# Fitting a helical minibinder to a ubiquitin-like sheet

An exposed β-sheet poses a mixed chemical problem: a partner must cover its nonpolar side chains while accommodating the charged and polar groups beside them. Here the sheet belonged to a ubiquitin-like domain-containing protein from Echinostomatoidea, and the partner was a 94-residue minibinder.

Target sequence: MKVFVRLATGDIVSKTVEPEAIVIETLKQHCVDQADPHPERLAFFIGSRRVKKDDQFRNFSGSVFPIFEVMHLWRGLSISEDDDAPDPKPEAVQGDCKN

Starting binder: SVLRRLDRLLREAIRLARRDPERAIEIIREIIRIIKSRGLAKEDEKVKTILEMAEEAAEKGEMMSRAELRRALVYMYEGFRTLSPELRKKYGLQ

Co-folded model of the target and the binder:
């Protein structure tokens, strides 16, 4: 199964993955293998939705063109993990932090 | 220059993705033709990945939602904007 990933650096890569593989484990390992400086800050998205801990690549088979996005999320950014609304990209949230 | 043309085509395709997706896909095919005819994917790994995304998008075509198409184009454009300084100088992106 071929997927595209936008890395935290802004680079786009393609990767062949097993459909049953865990998305976050797979992509985090790739980032660690590329010497990511802050792997503890990594967050993973597909479209505007945050990828969940147990999601497999096959869970996104309903998307015709799945592109995963990897970002570093820092304490100073607006983060919402308890809502069903997707988090906006960091560049879309300028100085507006609401709970 | 070839990179200025690609920049214009990507921006136009993004603008059209929601209102005229068939036209946006035609632009993607033109982008594929330009990248292949100039051998740009052999010179840069990011261009190679952009070509792969463009080919996948053209193949999926009408099966993509307008939102999926636009997102793919935005990510292709973002990757295009991060091209190496050597390639940008060679093909006059500035």
């Amino acid at each position: 199964m071929k997927v595209f990933v936008r890395l935290a650096t802004g680079d786009i890569v393609s990767k062949t993955v097993e459909p049953e593989a865990i998305v976050i484990e797979t992509l985090k390992q790739h980032c660690v293998d590329q010497a990511d400086p802050h792997p503890e800050r990594l967050a993973f998205f597909i479209g505007s939705r945050r990828v969940k801990k147990d999601d497999q690549f096959r869970n996104f088979s309903g998307s015709v063109f799945p592109i995963f996005e990897v970002m570093h999320l820092w304490r100073g950014l607006s983060i919402s993990e308890d809502d069903d609304a997707p988090d906006p990209k960091p560049e879309a949230v300028q100085g507006d932090c609401k709970n | 220059s070839v990179l200025r043309r690609l920049d214009r085509l990507l921006r136009e395709a993004i603008r059209l993705a929601r209102r005229d997706p068939e036209r946006a896909i035609e632009i993607i095919r033109e982008i594929i033709r330009i990248i292949k005819s100039r051998g740009l994917a052999k010179e840069d790994e990011k261009v190679k990945t952009i070509l792969e995304m463009a080919e996948e998008a053209a193949e999926k075509g009408e099966m993509m939602s307008r939102a999926e198409l636009r997102r793919a184009l935005v990510y292709m454009y973002e990757g295009f904007r991060t091209l190496s300084p050597e390639l940008r100088k060679k093909y006059g992106l500035q």

All structures and binding outcomes described here were computed, and none was measured.

The binder's third and fourth helices lay across target Phe4, Ile12, Phe65 and Ile67, a hydrophobic patch bordered by target Lys2, Arg6, Asp11 and Glu69. Each candidate was made from the running best, initially the starting binder, and its swaps were carried forward only if predicted binding improved.

## 1. A67S

Following A67S, the binder was predicted to bind about as strongly as before. Neither alanine nor serine at this helix 4 position made steady contact with the target, and the swap was set aside.

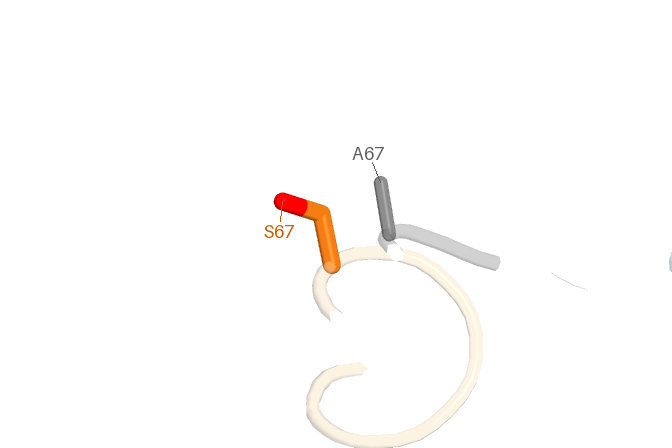
A67S is shown with the old side chain gray and the new one orange; target residues, blue in close-ups, are too distant to appear here. These views use one predicted model apiece and draw its polar contacts as dashes; the text goes by what most predictions agree on, which may be fewer bonds.

## 2. L16E and M63K

Swapping in L16E and M63K left modelled binding essentially unchanged. Binder position 16, in helix 1, stayed out of the interface. Binder Lys63 rested against target Val64, which methionine had only grazed, but the closer contact brought no evident benefit.

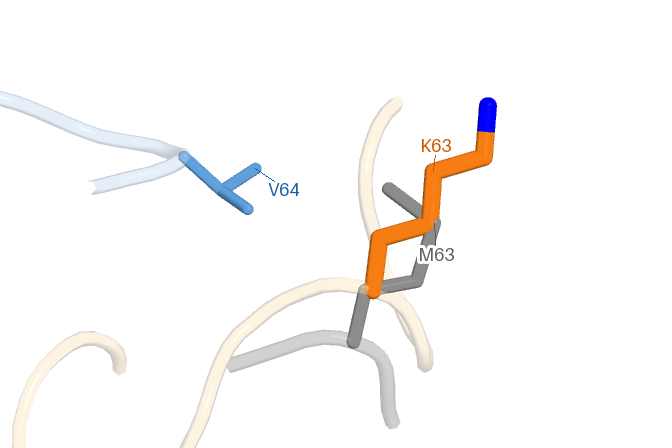
M63K is shown beside target Val64.

## 3. G79Y

With G79Y installed, the candidate was predicted to be a far superior binder, and it became the running best. Glycine in helix 4 had scarcely reached target Ile12. Tyrosine lay against target Asp11 and Ile12 and hydrogen-bonded to the Ile12 backbone, probably filling vacant space while satisfying an exposed polar group on the strand.

Elsewhere, binder Glu68 gained a hydrogen bond to the backbone of target Phe65. The improvement came despite some losses, including the salt bridge from binder Lys46 to target Asp11.

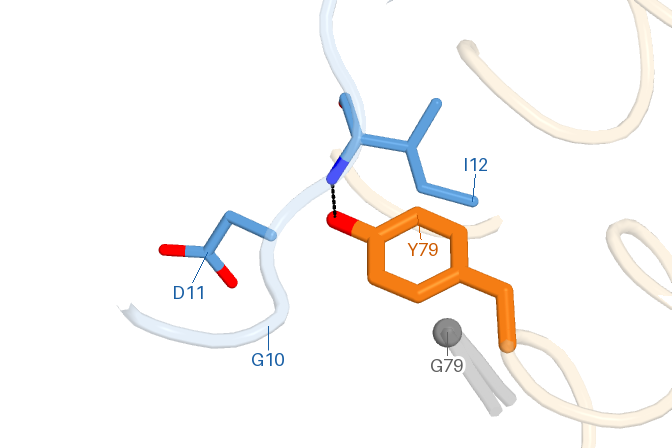
G79Y is shown with target Gly10, Asp11 and Ile12.

## 4. Y79F

The Y79F variant, set against the running best, was a weaker binder in the prediction. Phenylalanine still covered target Asp11 and Ile12 but lacked the hydroxyl for the backbone hydrogen bond. That bond apparently mattered, since the return of binder Lys46's salt bridge did not compensate.

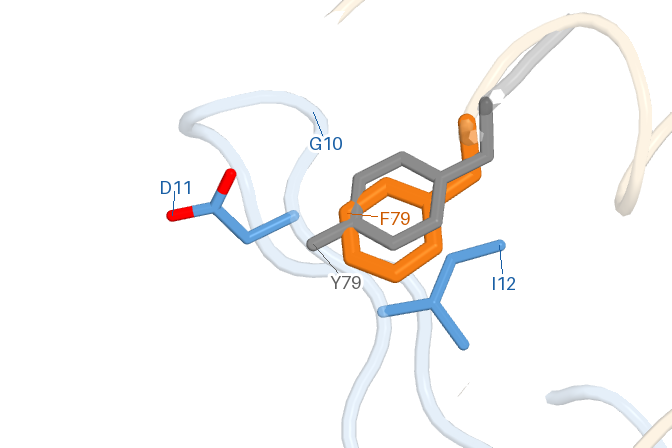
Y79F is shown with target Gly10, Asp11 and Ile12.

## 5. A57L

When A57L was made, predicted binding went down. Both side chains met target Phe65 from helix 3, while neighbouring contacts rearranged modestly. Alanine already reached the ring, so leucine's extra bulk may have crowded it.

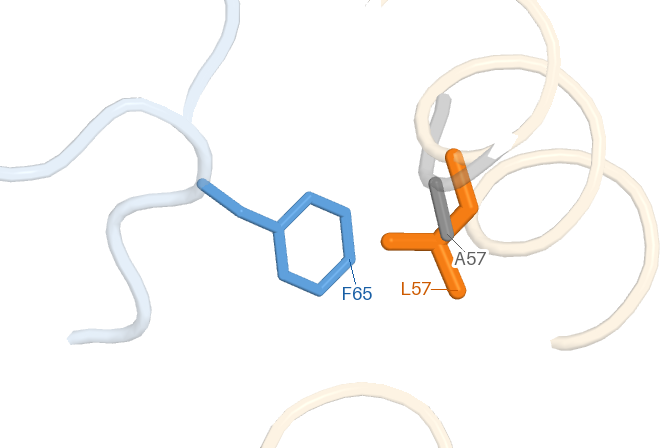
A57L is shown beside target Phe65.

## 6. Y75A

Following Y75A, the binder was expected to bind far more weakly. Binder Tyr75 had leaned on target Arg6 and Ile67 and hydrogen-bonded to target Glu69. Alanine made only glancing contacts, suggesting that this partly charged, partly nonpolar surface needed a large side chain with a polar tip.

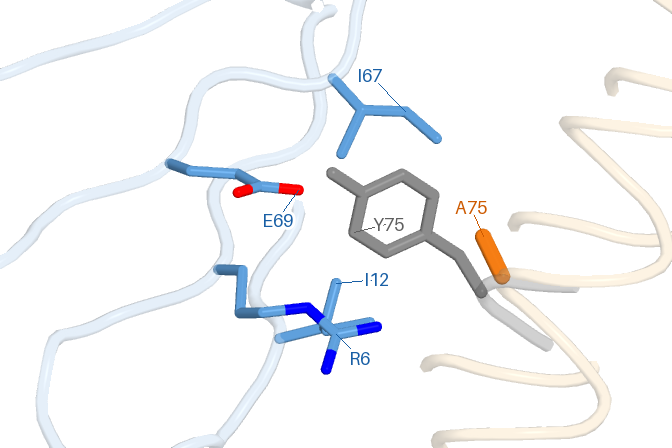
Y75A is shown with target Arg6, Ile12, Ile67 and Glu69.

## 7. K46Q and M53F

Together, K46Q and M53F greatly weakened computed binding. Binder position 46 only brushed target Asp11 in either form. Binder Phe53 kept methionine's contacts with target Phe4, Ile12 and Phe65 and added Ile67, but binder Glu68 and Tyr79 lost their hydrogen bonds to the target backbone. The rigid ring may have disturbed the seating of the helices, although its effect was not isolated.

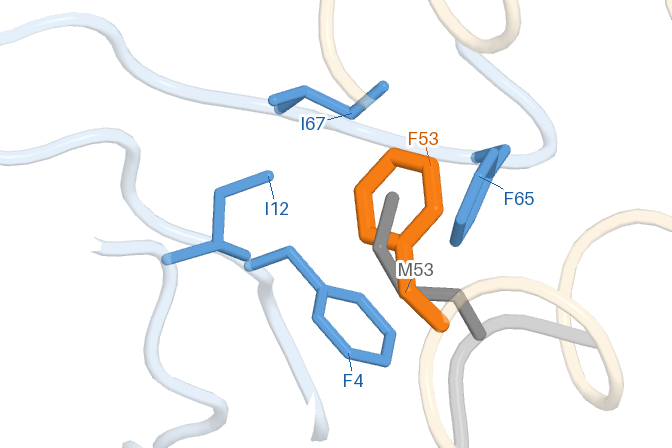
M53F is shown among target Phe4, Ile12, Phe65 and Ile67.

## 8. R71K and Y75P

With R71K and Y75P installed, the candidate was modelled as an inferior binder. Lysine gave up arginine's light touch on target Gly47, and proline retained only Ile67 among tyrosine's target partners. Binder Glu68 also lost hydrogen bonds to target Ser63 and Val64. Proline lacks an amide hydrogen and may have strained helix 4, but either swap could have contributed.

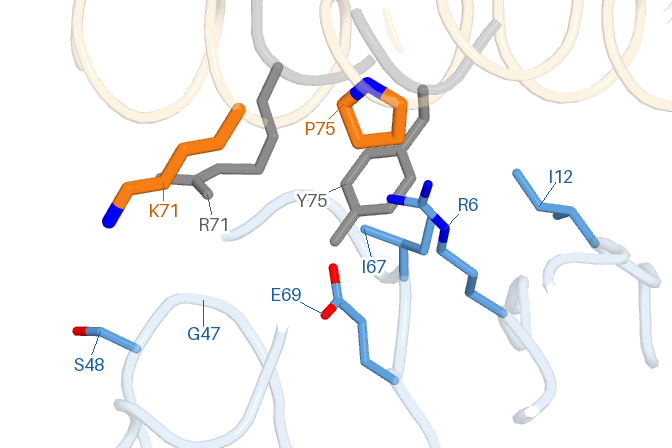
Y75P and R71K are shown with target Arg6, Ile12, Gly47, Ser48, Ile67 and Glu69.

## 9. L16E and A67S

The variant with L16E and A67S, set against the running best, was a stronger predicted binder, and both swaps were carried forward with G79Y. Neither position held a steady target contact before or after, so the contacts did not explain the gain. Nor had either swap helped in its earlier setting, before binder Tyr79 was present.

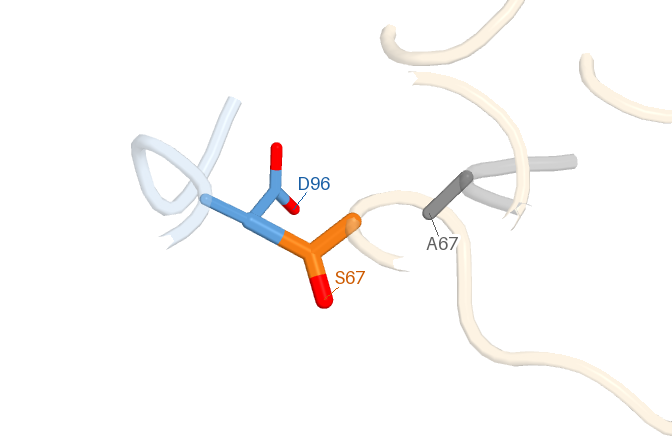
A67S is shown with target Asp96.

## 10. E68F

When E68F was made, modelled binding fell. Binder Glu68 had touched target Val64 and hydrogen-bonded to the backbone of target Phe65. Phenylalanine met target Gly47 and Val64 without that bond, and the binder shifted, forming a backbone hydrogen bond between its Ser65 and target Ser63. This target loop seemed better served by a polar side chain.

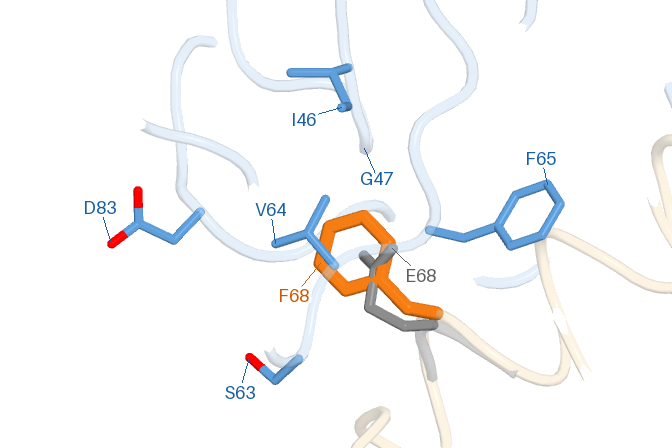
E68F is shown with the old binder laid onto the new pose, near target Ile46, Gly47, Ser63, Val64 and Phe65.

## 11. Y79Q

Following Y79Q, the binder was predicted to bind much more weakly. Glutamine preserved the contacts with target Asp11 and Ile12, including the backbone hydrogen bond, yet binder Glu68 lost its hold on target Val64 and Phe65. Read alongside Y79F, this suggested that the position needed both a rigid ring and a hydrogen-bonding group.

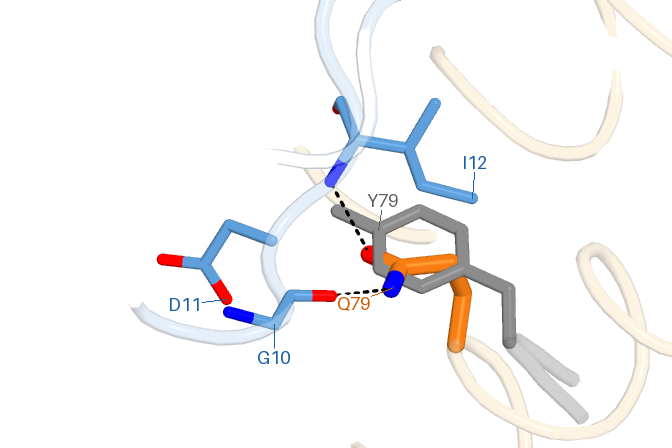
Y79Q is shown with target Gly10, Asp11 and Ile12.

## 12. A57G and A72F

The paired swaps A57G and A72F sharply weakened predicted binding. Both binder alanines had touched target Phe65. Glycine lost that contact, whereas phenylalanine kept it and reached target Pro66 and Ile67. Binder Met53 and Glu68, however, both parted from Phe65. Crowding by the ring, loosening of helix 3 by glycine, or both could have been responsible.

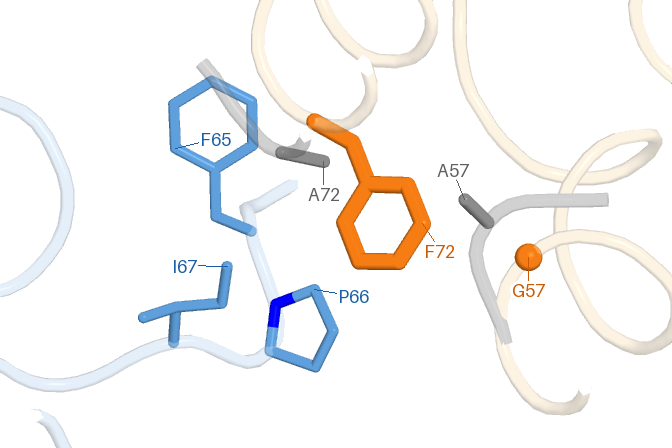
A72F and A57G are shown with target Phe65, Pro66 and Ile67.

## 13. M53L and Y75F

With M53L and Y75F installed, the candidate was computed to be a far inferior binder. Leucine met the same target residues as methionine. Phenylalanine stayed on target Arg6 and Ile67 and added Ile12, but lost the hydrogen bond to target Glu69. The missing hydroxyl was a plausible cause, though leucine's branched shape could not be excluded.

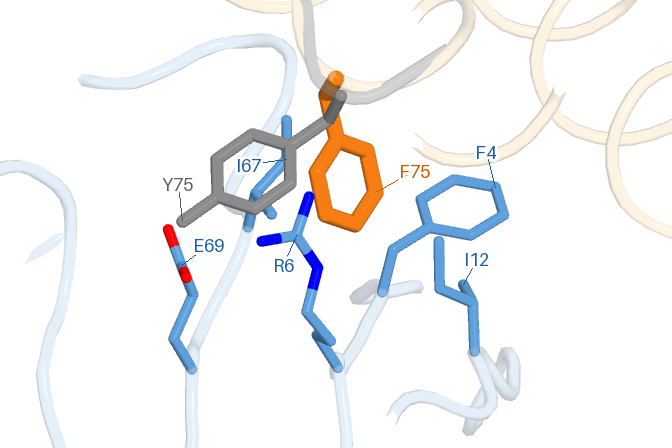
Y75F is shown with target Phe4, Arg6, Ile12, Ile67 and Glu69.

## 14. R18W and A72F

Compared with the running best, the variant with R18W and A72F was a much weaker binder in the model. Binder position 18 had no lasting target contact either way. Binder Phe72 met target Phe4, Pro66 and Ile67 instead of Phe65, which also exchanged binder Met53, Glu56 and Met64 for binder Arg71 and Tyr75. The added bulk appeared to disrupt packing around that target ring.

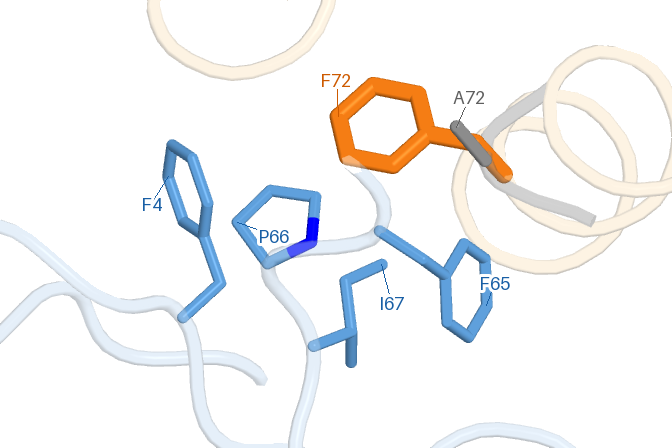
A72F is shown with target Phe4, Phe65, Pro66 and Ile67.

## 15. R18L and A72Y

When R18L and A72Y were made, expected binding dropped steeply. Binder position 18 again lay outside the interface. Tyrosine touched target Phe65 and Ile67, while binder Met53 and Glu68 lost Phe65. No aromatic swap at binder position 72 was tested alone, but each candidate carrying one separated Met53 from that target ring, pointing to a shortage of room.

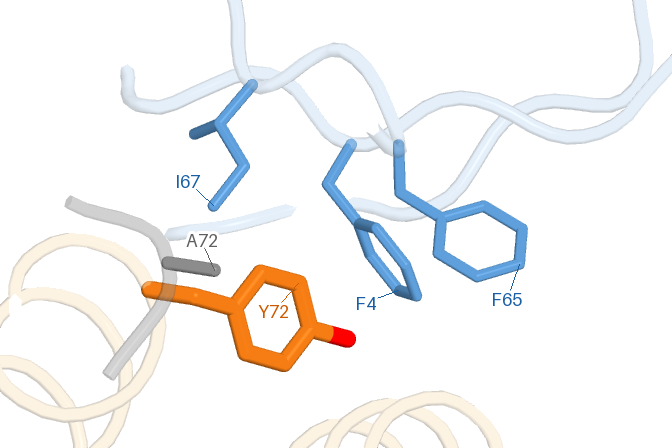
A72Y is shown with target Phe4, Phe65 and Ile67.

## 16. E52Q and M53I

Following E52Q and M53I, the binder was modelled as binding far more weakly. Glutamine kept glutamate's contact with target Phe4 and hydrogen bond to target Ser14, but lost the salt bridge to target Lys2. Isoleucine retained methionine's partners, although the binder's pose shifted. Both the lost charge and β-branching within helix 3 were possible causes.

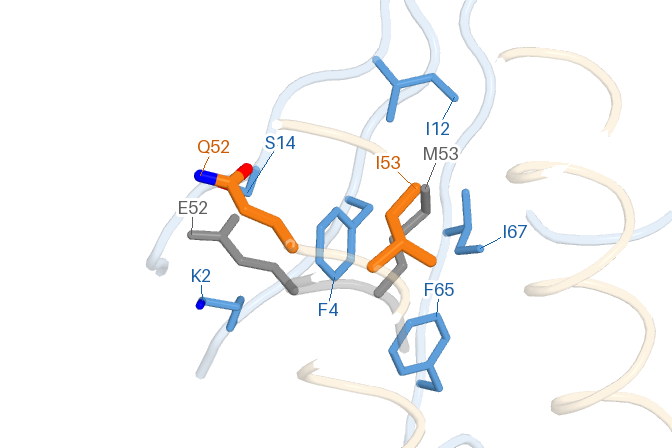
M53I and E52Q are shown with target Lys2, Phe4, Ile12, Ser14, Phe65 and Ile67.

## 17. R71Q

The R71Q swap weakened predicted binding. Arginine had skimmed target Ile46, Gly47, Phe65 and Ile67, whereas the shorter, neutral glutamine made no persistent contact. Arginine's reach or charge may have mattered more than such light contacts implied.

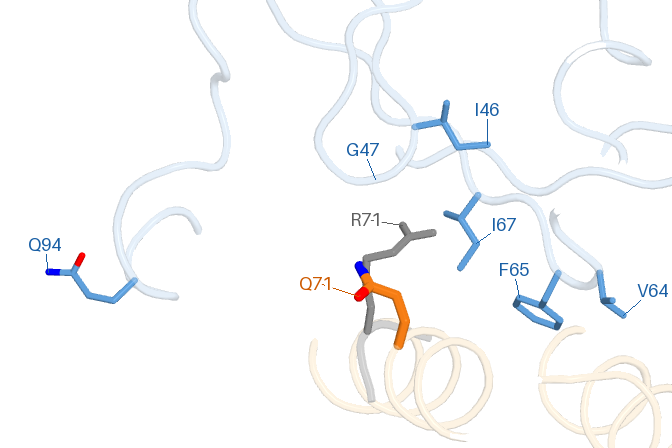
R71Q is shown with target Ile46, Gly47, Val64, Phe65 and Ile67.

## 18. R18Q and K60P

With R18Q and K60P installed, the candidate was predicted to be a roughly equivalent binder and was not retained. Neither position engaged the target steadily before or after. Proline was perhaps tolerated because it lay toward the end of helix 3.

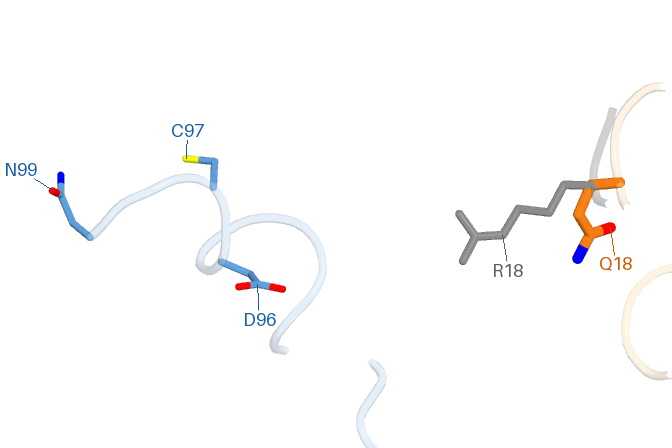
R18Q is shown with target Asp96, Cys97 and Asn99.

## 19. E78A

The E78A variant, set against the running best, had weaker computed binding. Binder Glu78 had formed a salt bridge from helix 4 to target Arg6, and alanine offered no replacement contact. The charge pair therefore appeared to contribute.

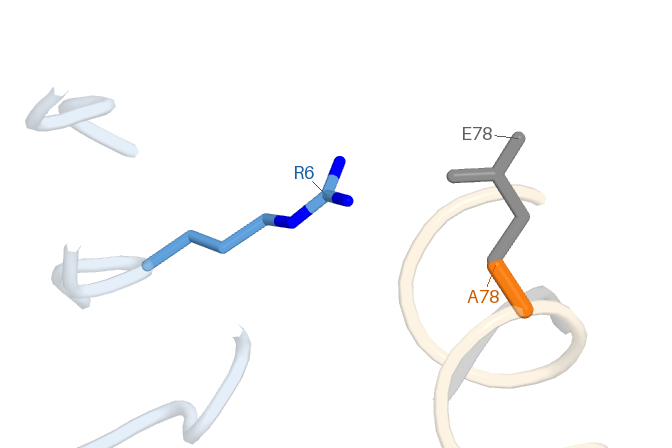
E78A is shown beside target Arg6.

## What the predictions favored

The best design overall was candidate 9, carrying L16E, A67S and G79Y. Its interface was modelled with confidence, and it was predicted to bind far better than the starting binder.

Final binder: SVLRRLDRLLREAIREARRDPERAIEIIREIIRIIKSRGLAKEDEKVKTILEMAEEAAEKGEMMSRSELRRALVYMYEYFRTLSPELRKKYGLQ

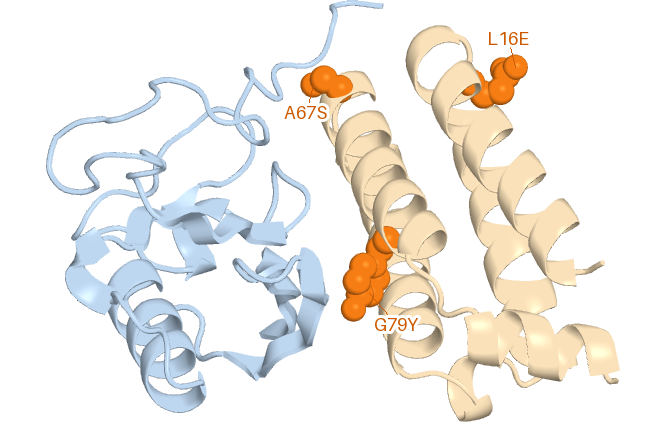
The final complex is shown with the target pale blue, the binder pale orange and the side chains that differ from the start as orange spheres.

The predictions favored tyrosines at binder positions 75 and 79, each combining ring packing with a hydrogen bond, to target Glu69 and the target Ile12 backbone respectively. Around target Phe65, they favored the binder's flexible Met53 and small Ala57 and Ala72, although positions 53 and 72 were changed only in paired swaps.

At the rim, the preferred binder residues were Glu78 facing target Arg6, Glu68 bonding to the target backbone, the long Arg71 and, less certainly, Glu52 facing target Lys2. The predictions disfavored adding bulk around target Phe65, neutralizing these rim residues, or replacing either tyrosine with a side chain that supplied only part of its chemistry.